Scientist: The target is very short patch repair endonuclease: MSSNKSKNTKPELKLRRSLFANGIKGYRLNWKKVPGSPDIAFPGRKIAIFINGCYWHRCPHCKLPLPKTNTEFWKEKFQANIFRDKKKEKELLHLGWIVLVFWECKINENIKNCIYKVKQSIKCQ

The starting minibinder is: MKEFTEEEIAERILKVAKERGEEVSPKQLENAVQAVVLAYNYLSLGLGDLEEAANKGLEFFDEDEISEEGEKVVRLKLKILEAQ

Backbone model:
């Protein structure tokens, strides 16, 4: 129990609180019934939301440095992770899902734009 | 945060495993050491806290790639390094 992996992260809580404040309901958390287990899903509308930590998912905007030791090992680990992220997104798109990816930095910088994109996706589905 | 050596981490993992009567494979040992290295890098950049760093560093490895004892040592070592 003390090792609950990757749940209720700071950006995740910020997005969920904003969804609540905007009256957005009907989503599921950590939805495992589709590829990638999106952090937030609207299953009836086929909307998947991924909340990516900038360090761990290699945000193109932040470009955070890797460890200076054993760097080649970590480059390979992160490349595999990036490939897996892209594969999950492609699988969801093939299943007819709208996929929204929100970077931690963008959630912190402009949460209103993130909510706008969710609202637009809901309206189109 | 005080720097650490990978040897110090490895020694701690082996000590804990011996005390519990468990064996840690060379690969599991290497993986646990690297989990600490990655988590420490994250912490040194000021990006989060100890629990987040430990959880995320460990996520790069499947359950059989790091023993339960290795996981506990990773979390303990990060706590010690943060306090220094």
């Amino acid at each position: 129990m003390s090792s609950n992996k990757s749940k209720n992260t700071k950006p995740e809580l910020k997005l969920r609180r904003s969804l609540f404040a905007n009256g957005i309901k009907g989503y599921r958390l950590n939805w495992k019934k589709v590829p990638g287990s999106p952090d937030i899903a609207f299953p009836g509308r086929k909307i998947a939301i991924f909340i990516n930590g900038c360090y761990w998912h290699r945000c193109p905007h932040c470009k955070l440095p890797l460890p200076k030791t054993n760097t080649e090992f970590w480059k390979e680990k992160f490349q595999a992770n990036i490939f897996r992220d892209k594969k999950k997104e492609k699988e969801l798109l093939h299943l007819g899902w709208i996929v929204l990816v929100f970077w931690e930095c963008k959630i912190n910088e402009n949460i209103k734009n993130c909510i706008y994109k969710v609202k637009q996706s809901i309206k189109c589905q | 945060m005080k720097e650490f050596t990978e040897e110090e981490i490895a020694e701690r993992i082996l000590k804990v495993a011996k005390e519990r009567g468990e064996e840690v494979s060379p690969k599991q040992l290497e993986n646990a050491v690297q989990a600490v290295v990655l988590a420490y890098n994250y912490l040194s950049l000021g990006l989060g806290d100890l629990e987040e760093a430990a959880n995320k560093g460990l996520e790069f490895f499947d359950e059989d790639e790091i023993s339960e004892e290795g996981e506990k040592v990773v979390r303990l070592k990060l706590k010690i390094l943060e306090a220094q």

All structures and binding effects here, however plausible, are computed rather than measured.

What does the binder mutation E71Q do?

Colleague: Glu71, in helix 4, has no steady target contact. The variant ranks about the same and is not kept. Gln71 makes no lasting contact either.

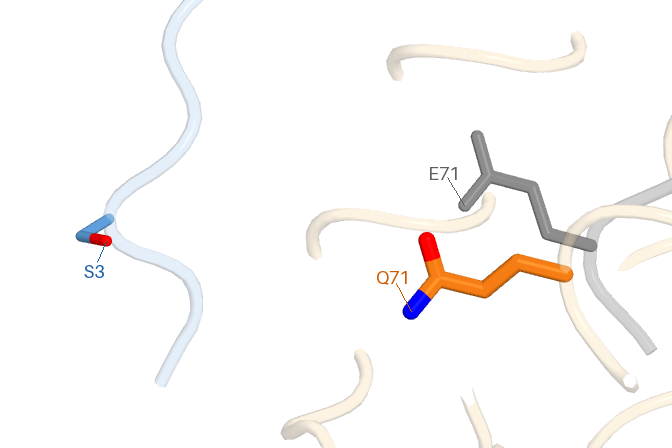
E71Q with target Ser3, showing the old side chain in gray, the new in orange and target residues in blue. These views use one predicted model apiece and draw its polar contacts as dashes; the text goes by what most predictions agree on, which may be fewer bonds.

Scientist: And L45I, in helix 2?

Colleague: Leu45 rests against target Tyr55 and Pro65. The change is predicted to impair binding severely, leaving no reliable pose. Isoleucine branches nearer the backbone, which may spoil the fit.

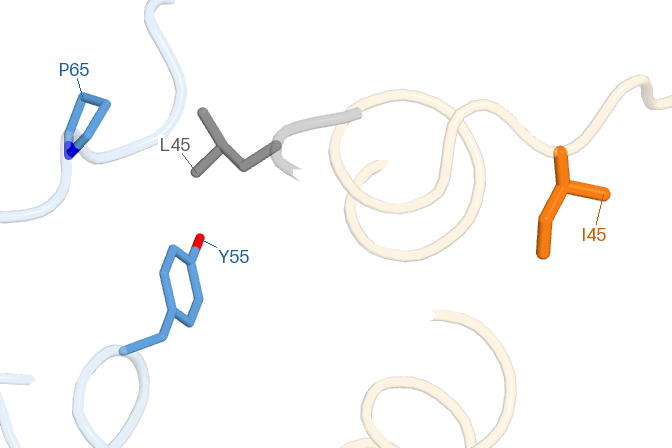
L45I overlaid on the earlier pose, with target Tyr55 and Pro65.

Scientist: What about Y42R with G57F?

Colleague: Tyr42 in helix 2 lies against target Tyr55 and Trp56; Gly57 in helix 3 grazes that tryptophan. The pair ranks far worse and cannot be placed confidently. Either charge or bulk could disturb this aromatic patch.

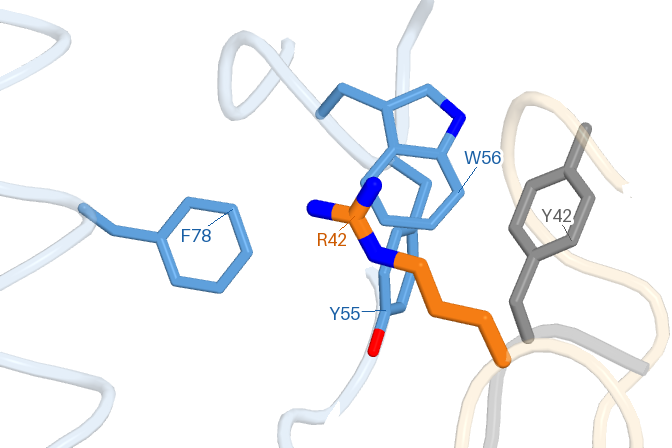
Y42R overlaid on the earlier pose, with target Tyr55, Trp56 and Phe78.

Scientist: How do V37I, E59H and F60I fare?

Colleague: Val37 touches target Pro67. In helix 3, Glu59 hydrogen-bonds to target Ser6, and Phe60 meets target Trp56, Trp74, Lys77 and Phe78. This is a much poorer predicted binder, with an uncertain pose. Losing the ring is one plausible cause.

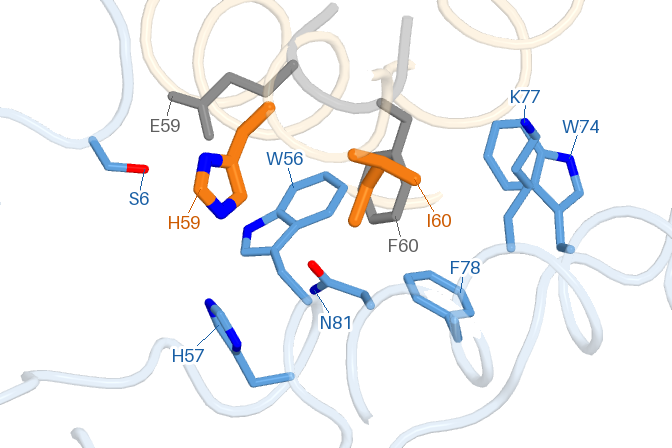
F60I and E59H, with target residues including Ser6, Trp56, Trp74 and Phe78.

Scientist: And F60A with E65I?

Colleague: Phe60 sits in that aromatic cluster, while loop residue Glu65 brushes target Lys77. The design ranks far worse, without a dependable pose. Alanine probably leaves a hollow, though neither mutation is isolated.

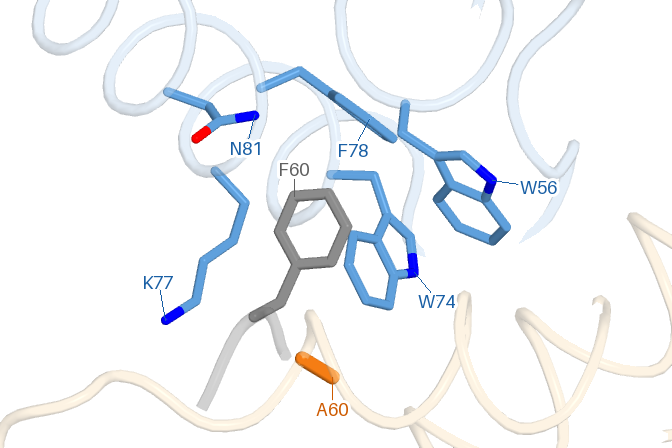
F60A overlaid on the earlier pose, with target Trp56, Trp74, Lys77, Phe78 and Asn81.

Scientist: What happens with N41H, in helix 2?

Colleague: Asn41 hydrogen-bonds to the target's Tyr55 and Pro65 backbone, and touches its Pro67. The variant ranks better and becomes the running best. His41 keeps the Tyr55 bond and nestles against target Tyr55, Pro65, Leu66 and Pro67. Its ring's broader packing seems to outweigh losing the backbone bond and binder Val37's contact.

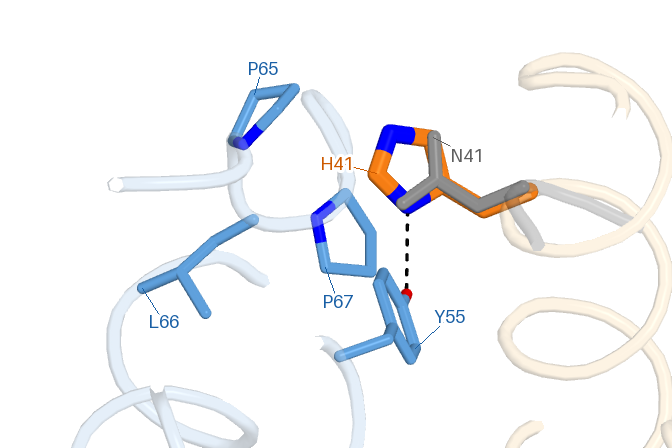
N41H with target Tyr55, Pro65, Leu66 and Pro67.

Scientist: From there, Y42M, L45W, E59H and E63L?

Colleague: Tyr42 and Leu45 both contact target Tyr55, Glu59 bonds to target Ser6, and loop residue Glu63 skims target Met1. Together they are predicted to impair binding greatly. No convincing pose emerges; reshaping two neighbours of Tyr55 may be responsible.

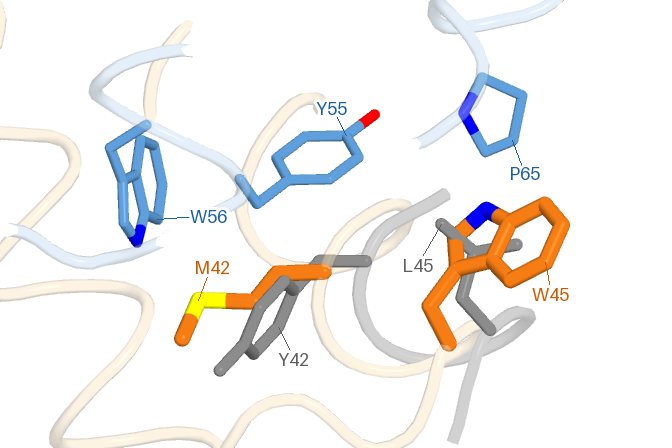
L45W and Y42M with target Tyr55, Trp56 and Pro65.

Scientist: What of Q34N with H41A?

Colleague: Gln34, in helix 2, hydrogen-bonds to the target's Asn70 and Trp74 and touches its Phe73; His41 spans target Tyr55 and the Pro65 loop. The result ranks far worse, its placement unresolved. Both shorter side chains may fail to reach their partners.

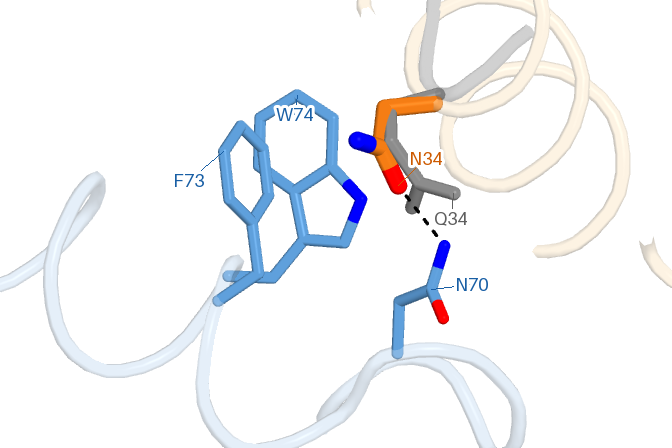
Q34N with target Asn70, Phe73 and Trp74.

Scientist: And N55D, in helix 3?

Colleague: Asn55 leans on target Lys5. Predicted binding is essentially unchanged, so asparagine stays. Asp55 makes the same contact, and its charge yields no salt bridge.

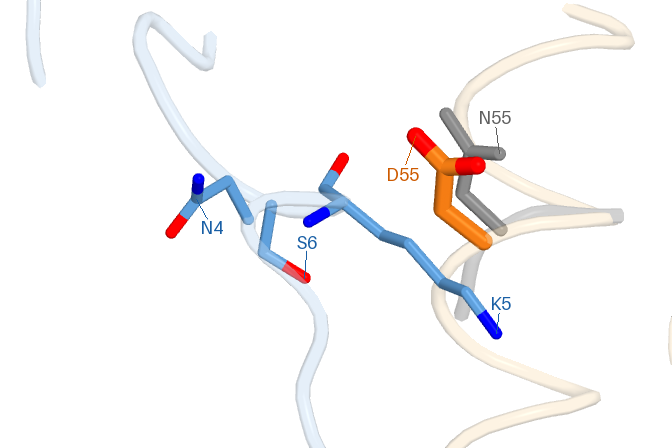
N55D with target Asn4, Lys5 and Ser6.

Scientist: How about Q34L, G57Y and E65Y?

Colleague: Gln34 bonds to target Asn70 and Trp74, Gly57 grazes target Trp56, and Glu65 now forms a salt bridge with target Lys77. This step gives a far poorer predicted binder with no trustworthy pose. Lost polar pairings or crowding could explain it.

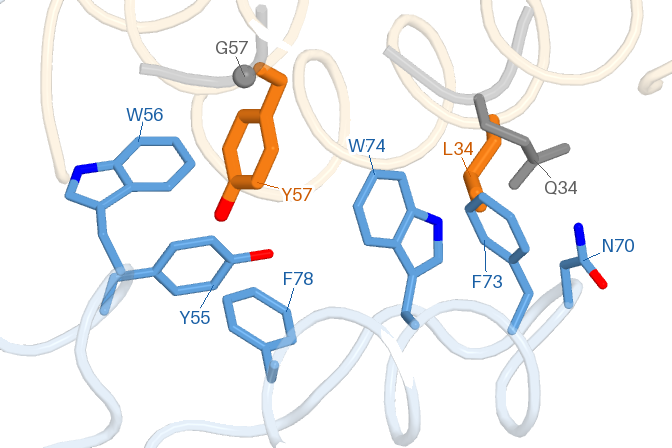
Q34L and G57Y overlaid on the earlier pose, with target residues including Trp56, Asn70 and Trp74.

Scientist: And Q34Y, A53N and E59N?

Colleague: Gln34 holds those same bonds, Ala53 in helix 3 just reaches target Trp56, and Glu59 bonds to target Ser6. The trio ranks far worse and lacks a clear pose. Glutamine's length and amide may matter, although it never changes alone.

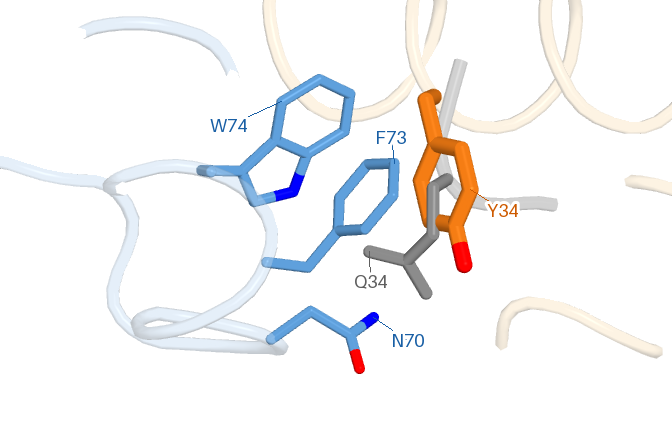
Q34Y with target Asn70, Phe73 and Trp74.

Scientist: What do Y42F and G57A do?

Colleague: Tyr42 contacts target Tyr55 and Trp56, with Gly57 at the latter's edge. The pair is predicted to improve binding and is carried forward. Both positions keep their contacts, while binder Glu52 gains a hydrogen bond to target Trp56 and binder Asn55 leaves target Lys5. The hydroxyl appears dispensable, and alanine may steady helix 3, but their contributions cannot be separated.

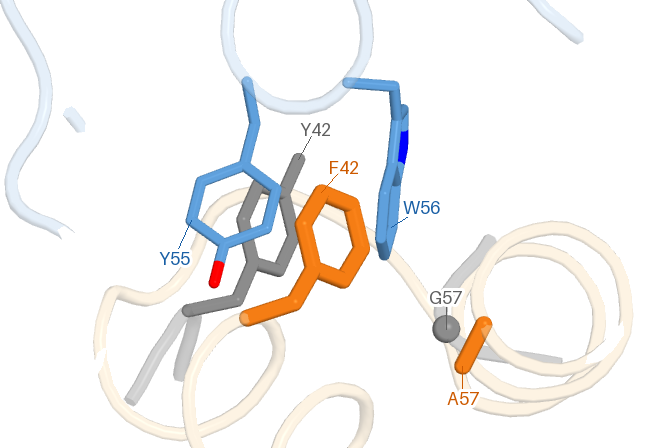
Y42F and G57A with target Tyr55 and Trp56.

Scientist: Then H41N, G48S, A57Q and F61W?

Colleague: His41 engages target Tyr55 and the Pro65 loop, and Ala57 brushes target Trp56. In the binder's loops, Gly48 has no steady partner, while Phe61 meets target Phe73 and Trp74. This ranks far worse, with no settled pose. Asn41 is tolerated in the starting design, so the other, bulkier replacements probably contribute.

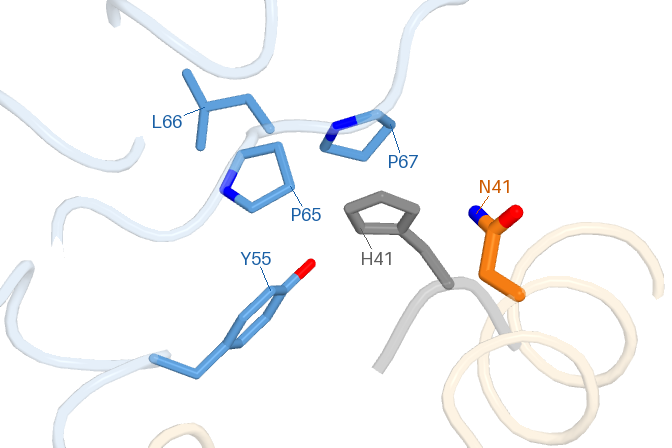
H41N overlaid on the earlier pose, with target Tyr55, Pro65, Leu66 and Pro67.

Scientist: What about E30K and A32M in helix 2, with G70Q in helix 4?

Colleague: None of these positions steadily touches the target. The variant is a better predicted binder and becomes the running best. The new residues also lack contacts, but binder Val37 and Asn55 regain theirs, and binder Arg75 approaches the like-charged target Lys5. These shifts do not clearly explain the gain.

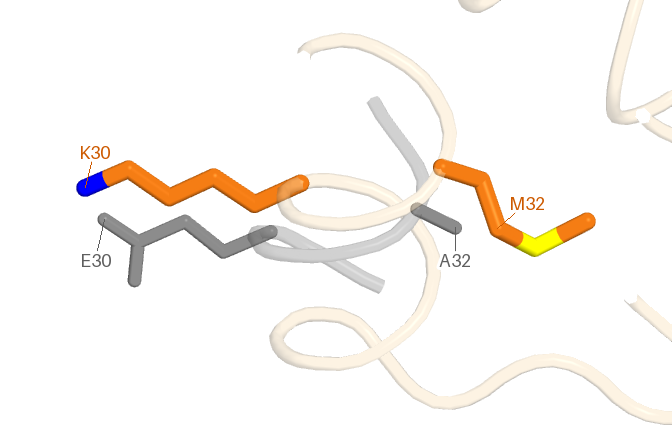
E30K and A32M, with no target residue close enough to draw.

Scientist: And K56S with E65D?

Colleague: Lys56, in helix 3, lies against target Trp56, and Glu65 pairs with target Lys77. The ranking hardly moves, so neither is kept. Ser56 still touches the tryptophan, while Asp65 loses the salt bridge. Closer packing of binder Ala57 against target Trp56 may compensate.

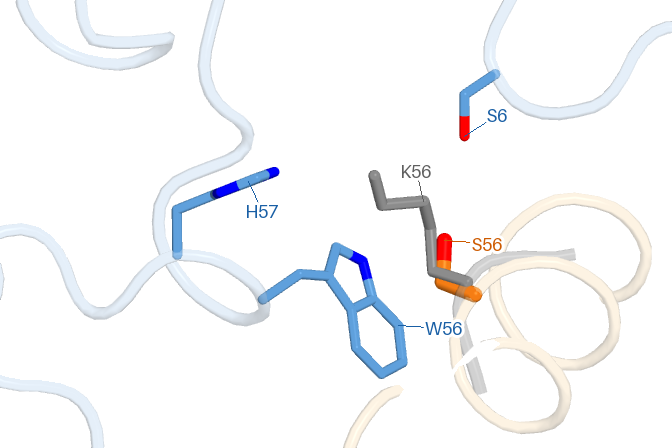
K56S with target Ser6, Trp56 and His57.

Scientist: How do R12A, I13V and K72E fare?

Colleague: These positions, in helices 1 and 4, have no steady target partners. The design ranks about level and is set aside. The replacements make no lasting contacts either.

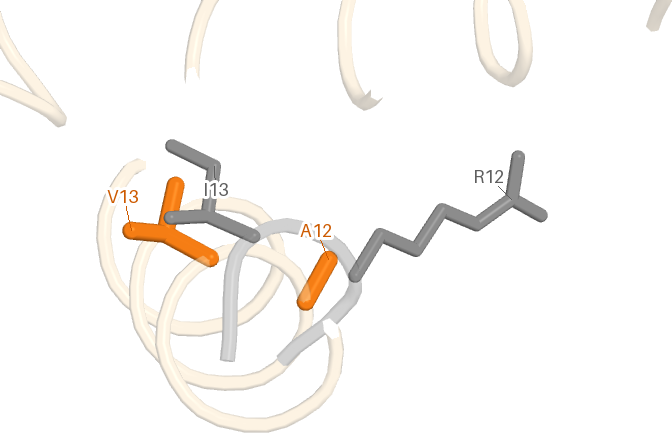
R12A and I13V, with no target residue close enough to draw.

Scientist: What does L38F do, in helix 2?

Colleague: Leu38 sits among target Tyr55, Trp56, Pro67, Trp74 and Phe78. The mutation is predicted to impair binding sharply. Phe38 retains only Tyr55, Trp74 and Phe78. Binder His41 gains a bond to the target's Pro65 backbone but stops packing against its Tyr55, and binder Val37 and Glu52 lose their contacts. The ring seems too large for this pocket.

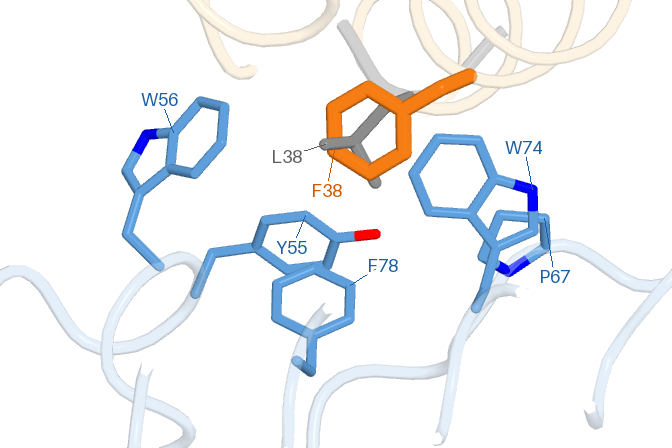
L38F with target Tyr55, Trp56, Pro67, Trp74 and Phe78.

Scientist: And H41W?

Colleague: His41 bonds to target Tyr55 and lines the Pro65 loop. Tryptophan ranks far worse, giving no credible pose. A site that accepts asparagine and histidine probably lacks room for a double ring.

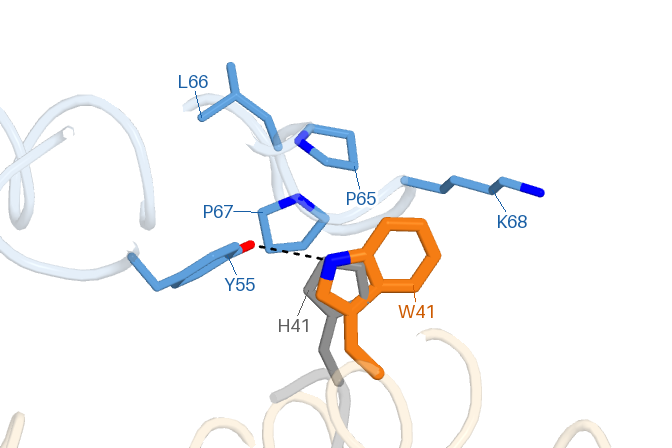
H41W with target Tyr55, Pro65, Leu66, Pro67 and Lys68.

Scientist: What about Y40R, D62S, S67G and K77A?

Colleague: The binder's Tyr40 in helix 2, Asp62 and Ser67 in a loop, and Lys77 in helix 4 all lack steady target contacts. The set ranks better and is kept. The replacements add no contacts and binder Val37 loses target Pro67, so the interface leaves this gain unexplained.

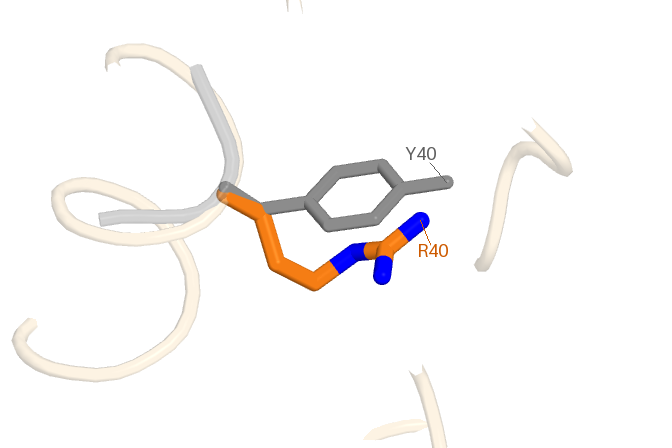
Y40R, with no target residue close enough to draw.

Scientist: Which design is best overall?

Colleague: That one, carrying N41H, Y42F, G57A, E30K, A32M, G70Q, Y40R, D62S, S67G and K77A. It ranks far better than the start and has a confidently predicted interface: MKEFTEEEIAERILKVAKERGEEVSPKQLKNMVQAVVLARHFLSLGLGDLEEAANKALEFFSEDEIGEEQEKVVRLALKILEAQ

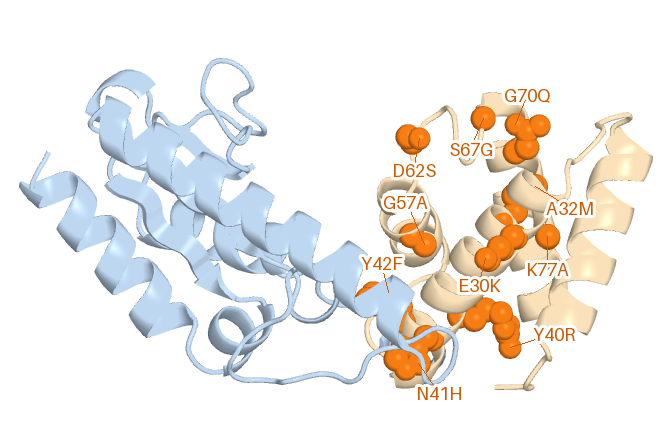
The final complex, with the target pale blue, the binder pale orange and side chains differing from the start as orange spheres.

Scientist: So what does this target want from a binder?

Colleague: The predictions favor closely fitted hydrophobic side chains over the target's Tyr55, Trp56, Phe73, Trp74 and Phe78 and its Pro65 loop. On the binder, that means leucine at 38 and 45 and phenylalanine at 42, 60 and 61, with histidine at 41 supplying both a compact ring and a hydrogen bond.

Around this core, they favor binder Gln34 bonding to target Asn70 and Trp74. Binder Glu6, Glu52 and Glu65 pair with target Thr69, Trp56 and Lys77 respectively, though the salt bridge appears expendable.

Single mutations argue against larger rings at binder positions 38 and 41, and against isoleucine at 45. Combined mutations suggest, less firmly, keeping Gln34, retaining the rings at 42 and 60, and avoiding anything larger than alanine at 57. Positions away from the interface allow more freedom, whereas in the core even a modest change of shape can greatly impair predicted binding.